Q: The target is a bacterial antitoxin, with this sequence: MLRREYKLFKSVENRNALTVLYNREDYKIITTFMITEVTDFYLDVREALESVISGSMEEYAFDGNLLGIEIGKEITEVYFQFEEEILGGPCFIPTNELYKLVLEWKEMEDKMHRGEDIFPVILED

The starting minibinder is: DDVNFPVLDVYRDDDDDDDDGRVDVHVTIYYYDDDDDFYQEDYVGEAEYDSDRNRITNLTLKEVE

Structure prediction before any mutation:
Amino acid sequence: MLRREYKLFKSVENRNALTVLYNREDYKIITTFMITEVTDFYLDVREALESVISGSMEEYAFDGNLLGIEIGKEITEVYFQFEEEILGGPCFIPTNELYKLVLEWKEMEDKMHRGEDIFPVILED
Amino acid sequence: DDVNFPVLDVYRDDDDDDDDGRVDVHVTIYYYDDDDDFYQEDYVGEAEYDSDRNRITNLTLKEVE
Repeated sequence: MLRREYKLFKSVENRNALTVLYNREDYKIITTFMITEVTDFYLDVREALESVISGSMEEYAFDGNLLGIEIGKEITEVYFQFEEEILGGPCFIPTNELYKLVLEWKEMEDKMHRGEDIFPVILED
Repeated sequence: DDVNFPVLDVYRDDDDDDDDGRVDVHVTIYYYDDDDDFYQEDYVGEAEYDSDRNRITNLTLKEVE
């Protein structure tokens, strides 16, 4: 049972931005991955995950600005590339779960950009 | 009940040294509690910009005072 709450928050310079809160403490880095890397590199991230899920690749590594992922067939490691002692340690998440969360993040981000007034959105399952 | 998520904000130093690939970085950690309040901590640092990959590398952070 993974609960996801999509909310707007004010970032630096008082800009509204999207976040997602999970009911798992070890998924805090997944939130950072969505906000920092998926927002900027969605197609690269999606294609990387799909390459392993489809079987085209046995494994794949994607490096973003702050985080990286090492994608395996069953489990993906999500980690900070730098300063992990300050920013936190890695998360190991089922690859298919991460893929679904990435697609969901993009859907919610698109809705926010279209100006849909739906937030907060709480999803569970 | 505190949730945090670091968010990277990257901005250049305004001192006109854009050609050397060096960038100043700001990383903000947001804390989100049960009462919908946000708190933040800021870190500043330096990194190099890799133009071939459009990404930063070699990030070093320090606490903001």

A: All structures and binding changes here are computer predictions, not laboratory measurements.

Q: What does the binder mutation F38I do?

A: The starting design has no reliable placement on the target, so Phe38, in its third strand, has no assignable contacts. The candidate scores about the same, and the start remains the reference for comparison. Ile38 only grazes target Phe9, apparently too little to anchor the binder.

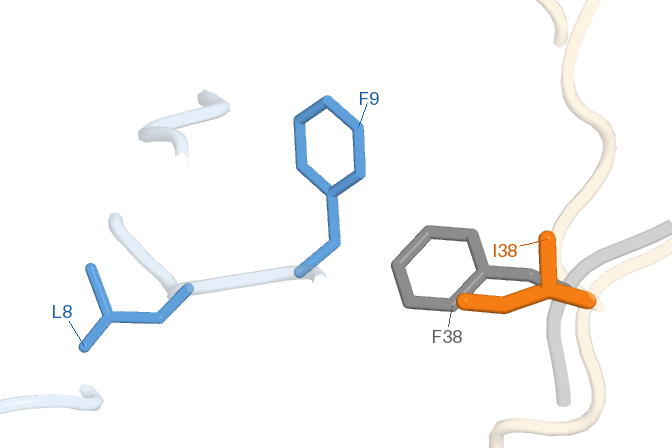
F38I is shown with the old side chain gray, the new one orange, and target Leu8 and Phe9 blue. The close-ups each come from a single predicted structure, whose polar contacts are dashed; the text follows the consensus of the predictions, so the two can differ.

Q: And I56L, in the fourth strand?

A: Binder Ile56 likewise has no defined partner. Predicted binding is essentially unchanged, so the mutation is dropped. Exchanging these similar hydrophobic side chains leaves the placement unresolved.

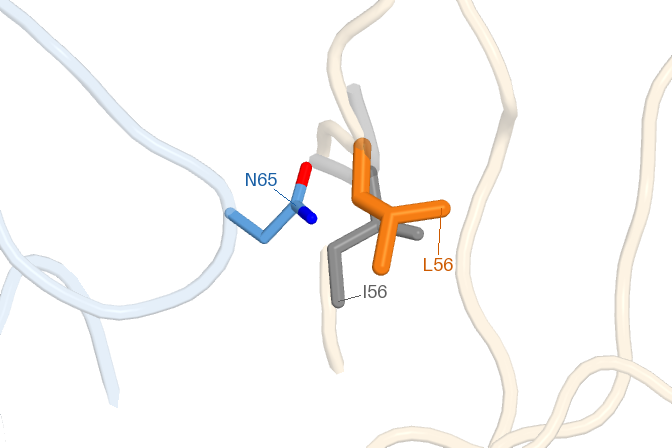
I56L is shown with target Asn65.

Q: What about P6A?

A: Binder Pro6 lies in the first strand, also without established contacts. This candidate is predicted to bind far better and becomes the reference. Ala6 makes a backbone hydrogen bond to target Thr32. Proline lacks an amide hydrogen and constrains the backbone, so removing it probably lets this strand bond to the target.

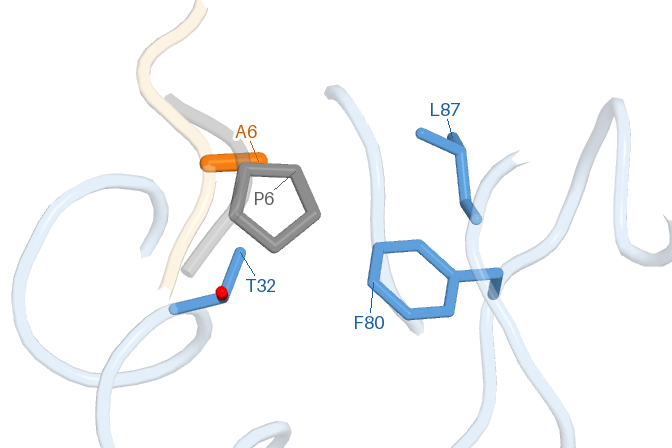
P6A appears with target Thr32, Phe80 and Leu87.

Q: How do R53H and R55S fare together?

A: Binder Arg53, in a loop, brushes target Asp63. Binder Arg55 rests against target Phe41, Phe62 and Gly64, forms a salt bridge with Asp44 and hydrogen-bonds to the Asp63 backbone. The pair scores below the reference and is discarded. His53 has no lasting contact, and Ser55 just reaches target Asn65. Losing the length and charge of Arg55 is the likely cause, though neither mutation is tested alone.

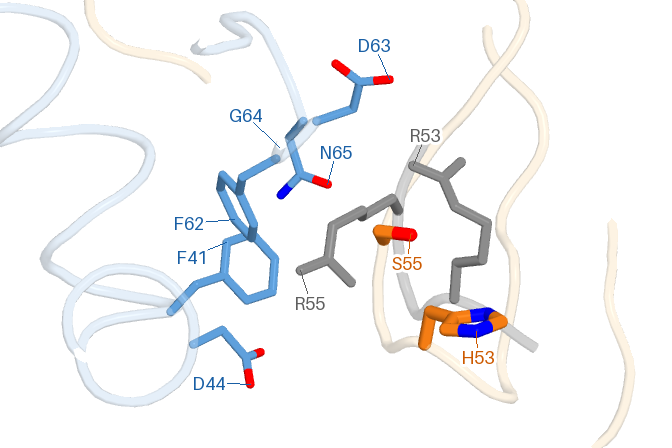
R53H and R55S are drawn with target Phe41, Asp44, Phe62, Asp63, Gly64 and Asn65.

Q: What happens with I56W plus T57S?

A: Binder Ile56 lies against target Asn65 and makes a backbone hydrogen bond to it, while binder Thr57 skims target Phe82. The pair is predicted to improve binding, and both are carried forward. Trp56 keeps both Asn65 interactions, and Ser57 has no steady partner.

The binder shifts: its Val3 backbone bonds to target Lys28, its Asn4 meets target Leu21, and its Val7 meets target Ile35. Its Leu8 leaves target Asn65, and its Tyr30 loses target Phe9 and a hydrogen bond to the target's Val12 backbone. This reseating may explain the gain, but the comparison cannot separate the mutations.

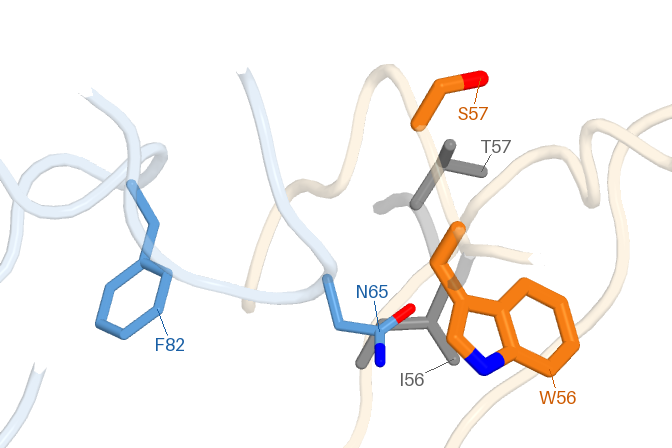
I56W and T57S are shown with target Asn65 and Phe82.

Q: What does N4D change?

A: Binder Asn4, in the first strand, sits against target Leu21. The mutation is predicted to weaken binding greatly and is not kept. Asp4 forms a salt bridge with target Lys28, but the binder moves, separating its Leu8 from target Phe82 and its Val27 from target Leu66. The charge pair may draw it away from better hydrophobic packing.

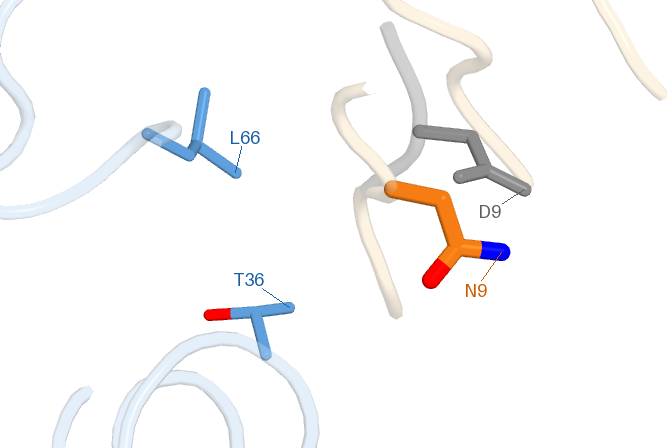
N4D appears with target Leu21 and Lys28.

Q: And D2T with D9N?

A: Binder Asp2, in a loop, has no consistent contact, and binder Asp9, in the first strand, lightly touches target Leu66. The candidate scores far below the reference, which stands. It no longer has a dependable placement. Both mutations remove negative charge, but such sparse contacts don't explain the loss.

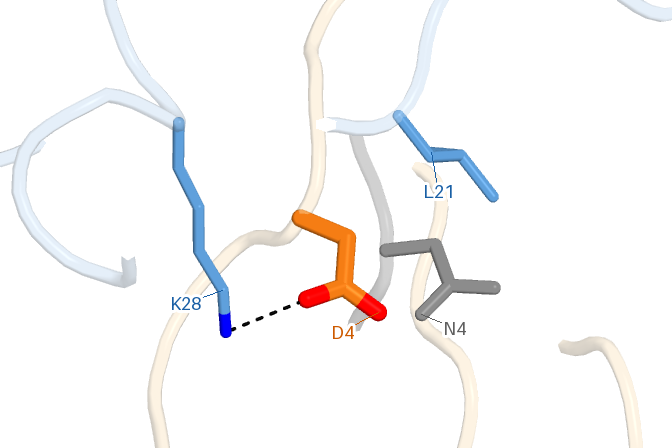
D9N is drawn with target Thr36 and Leu66.

Q: How about A6L with L59R?

A: Binder Ala6 has the backbone bond to target Thr32, and the binder's loop residue Leu59 leans on target Leu66. Predicted binding is far worse, so neither is retained. The binder's position becomes uncertain. Leucine might crowd the first strand, or arginine might put charge against a hydrophobic surface, or both.

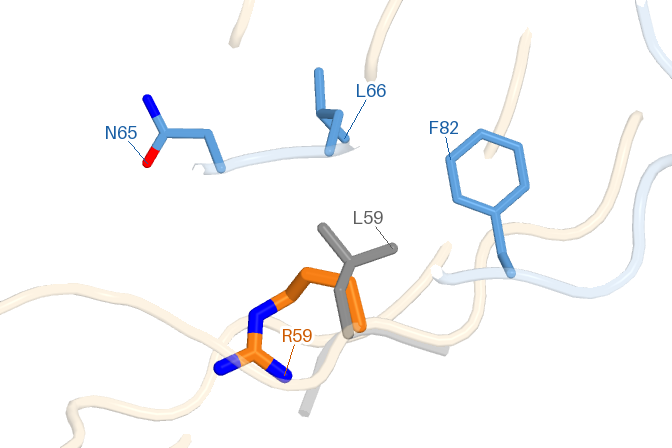
L59R is overlaid on the earlier design's pose, with target Asn65, Leu66 and Phe82.

Q: What comes of Y30L, in the second strand?

A: Binder Tyr30 rests on target Val12. Leucine is predicted to impair binding severely, so tyrosine stays. Leu30 contacts target Phe9 and Thr19, with the binder docked differently. The broad aromatic side chain may support the reference arrangement in a way leucine cannot.

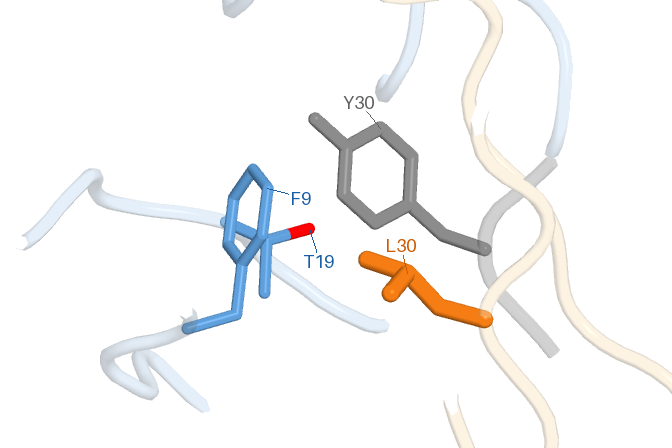
Y30L is shown with target Phe9 and Thr19, the old binder superimposed on the new pose.

Q: And Y32D, along the same strand?

A: Binder Tyr32 lies against target Phe9. This candidate scores far below the reference and is set aside. Asp32 finds no stable contact, and the binder slides, taking its Asn4 off target Leu21 and its Leu8 off target Phe80 and Phe82. A short, charged side chain is probably a poor substitute for ring-to-ring packing.

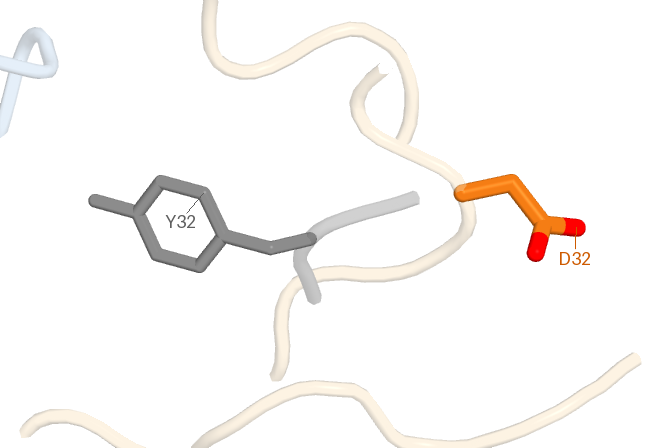
Y32D is shown with the old binder superimposed on the new pose.

Q: What is the effect of D36G?

A: Binder Asp36, in the third strand, forms a salt bridge with target Lys7. The candidate is predicted to bind far worse and is dropped. No trustworthy docking emerges. Glycine removes the charge pair and loosens the backbone, and either could matter.

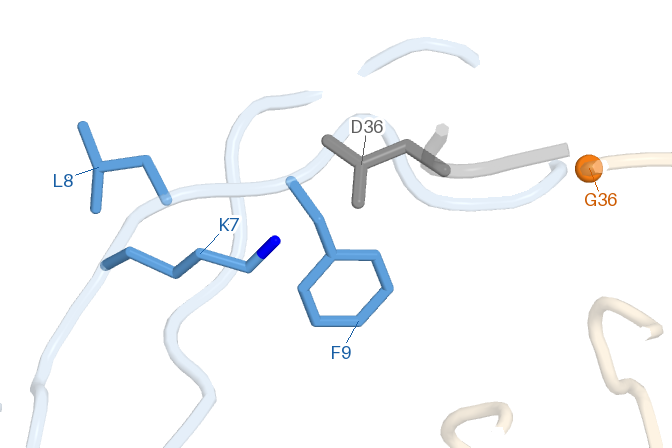
D36G is overlaid on the earlier design's pose, with target Lys7, Leu8 and Phe9.

Q: What if W56I restores isoleucine while Ser57 stays?

A: Binder Trp56 touches target Asn65 and bonds to it through the backbone. The reversal scores below the reference, so tryptophan remains. Ile56 makes the same local interactions, but the binder shifts and loses the contacts its Val3, Asn4 and Val7 had gained. This isolates a benefit from tryptophan, probably through how it seats the whole binder.

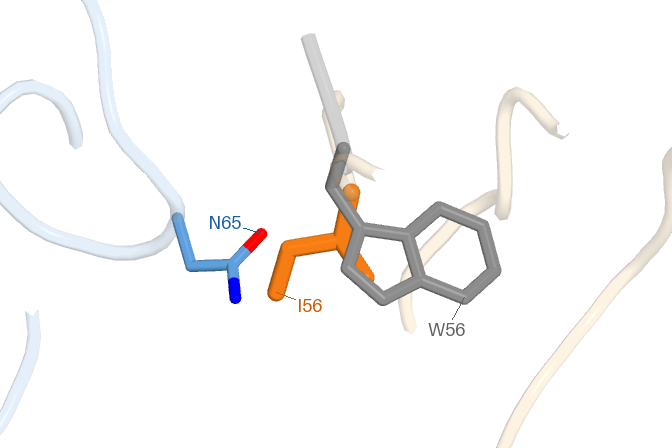
W56I appears with target Asn65.

Q: How does Y30I compare?

A: It again replaces binder Tyr30, which contacts target Val12. The mutation is predicted to weaken binding sharply and is rejected. The binder cannot be placed with confidence. Together with the leucine result, this suggests that hydrophobicity alone is insufficient here.

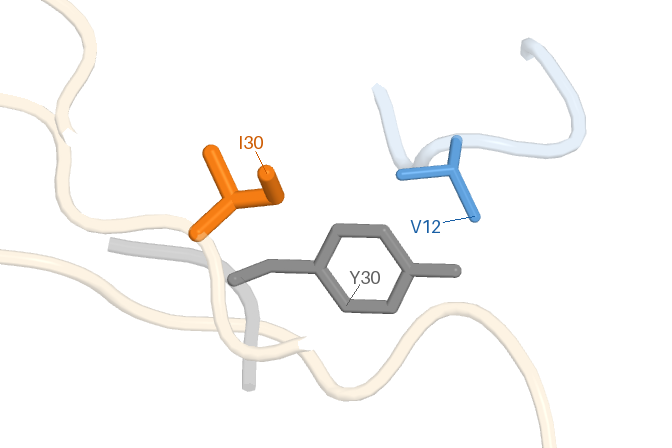
Y30I is overlaid on the earlier design's pose, with target Val12.

Q: What about V10I?

A: Binder Val10, in the first strand, nestles against target Asn65 and Leu66. The candidate scores above the reference and takes its place. Ile10 keeps both partners, while binder Trp56 stops packing against Asn65 but retains its backbone bond. The extra carbon may fill the space better while preserving the branched shape that suits a strand.

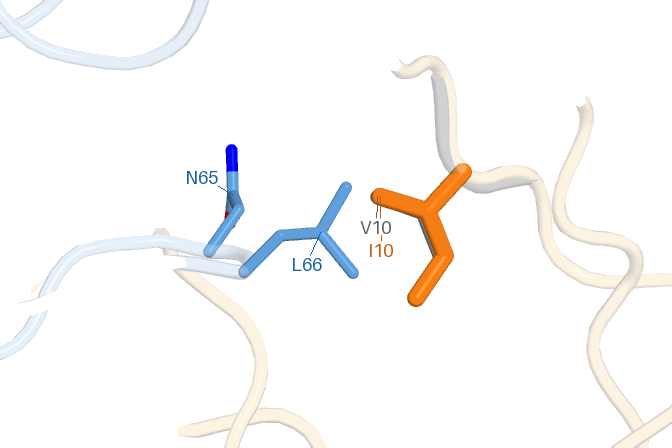
V10I is drawn with target Asn65 and Leu66.

Q: And N58S?

A: Binder Asn58 sits in a loop with no persistent target contact. Serine is predicted to impair binding greatly, and the reference holds. Ser58 grazes target Phe82 as the binder shifts. Its second strand gains contacts around target Phe9, Ser11 and Val12, but its Leu8 leaves target Phe80 and Phe82, and its Ile10 leaves target Asn65. Asparagine may maintain the loop's shape, since its own contacts offer no explanation.

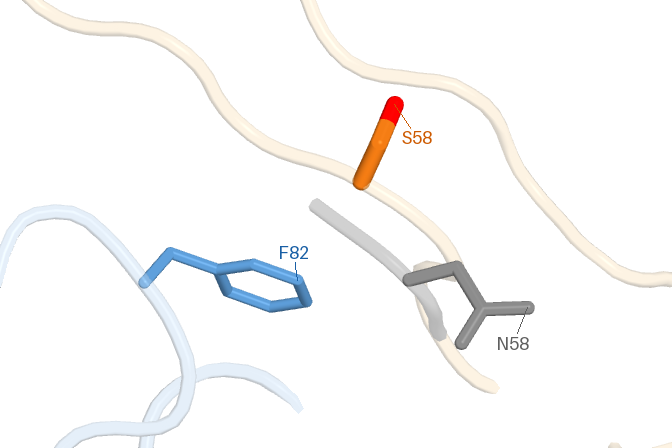
N58S appears with target Phe82.

Q: What do V3P and W56I do together?

A: Binder Val3, in a loop, and Trp56 make backbone hydrogen bonds to target Lys28 and Asn65, respectively. The candidate is predicted to bind far worse and is not adopted. Pro3 merely brushes Lys28, while Ile56 keeps the bond to Asn65 and packs against it. The binder moves, pulling its Val7 from target Ile35 and its Leu8 from target Phe80 and Phe82. W56I was already unfavorable alone, and proline probably adds to the cost by disrupting the backbone bond.

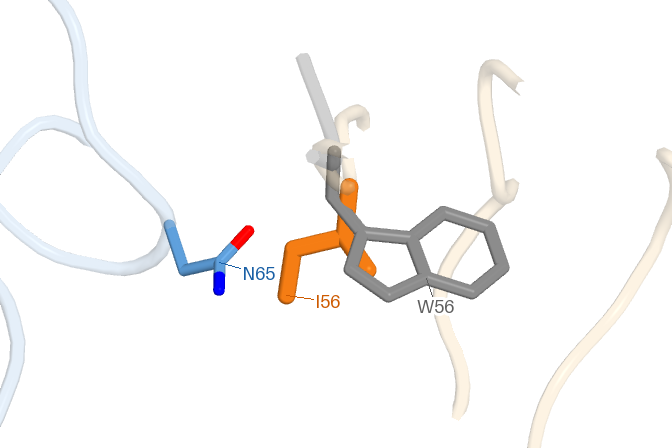
W56I is shown with target Asn65.

Q: Which design comes out best overall?

A: The one carrying P6A, V10I, I56W and T57S. It is predicted to bind far better than the start, with a confidently modelled interface. Its sequence is: DDVNFAVLDIYRDDDDDDDDGRVDVHVTIYYYDDDDDFYQEDYVGEAEYDSDRNRWSNLTLKEVE

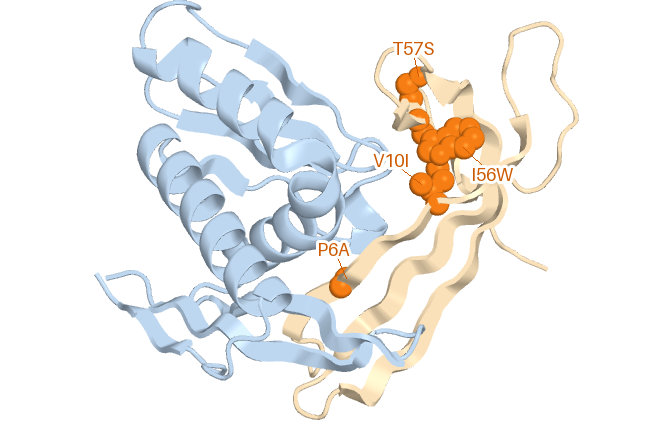
The whole final complex shows the target in pale blue and the binder in pale orange, with side chains that differ from the start as orange spheres.

Q: What does this target want from a binder?

A: The predictions favor a first strand with an available backbone and hydrophobic side chains. Binder Ala6 and the nearby Val3 supply backbone bonds to target Thr32 and Lys28. Binder Phe5 covers target Phe9, Thr19, Thr31 and Ile35, with binder Val7 also on Ile35. Binder Leu8 meets target Leu66, Phe80 and Phe82, and binder Ile10 fits against target Asn65 and Leu66.

Around that strand, they favor aromatic side chains at binder positions 30 and 32, facing target Val12 and Phe9, and tryptophan over isoleucine at 56. Position 55 appears to want arginine, long enough to lie on target Phe41 and Phe62 and charged to pair with target Asp44. Binder Leu59 and Leu61 add packing on target Phe82.

The changes to avoid are proline at binder position 6 and probably 3, aspartate at 4 or 32, leucine or isoleucine at 30, glycine at 36 and serine at 58. A new local contact seems to be worth little if it shifts the binder's first strand off the target's hydrophobic surface.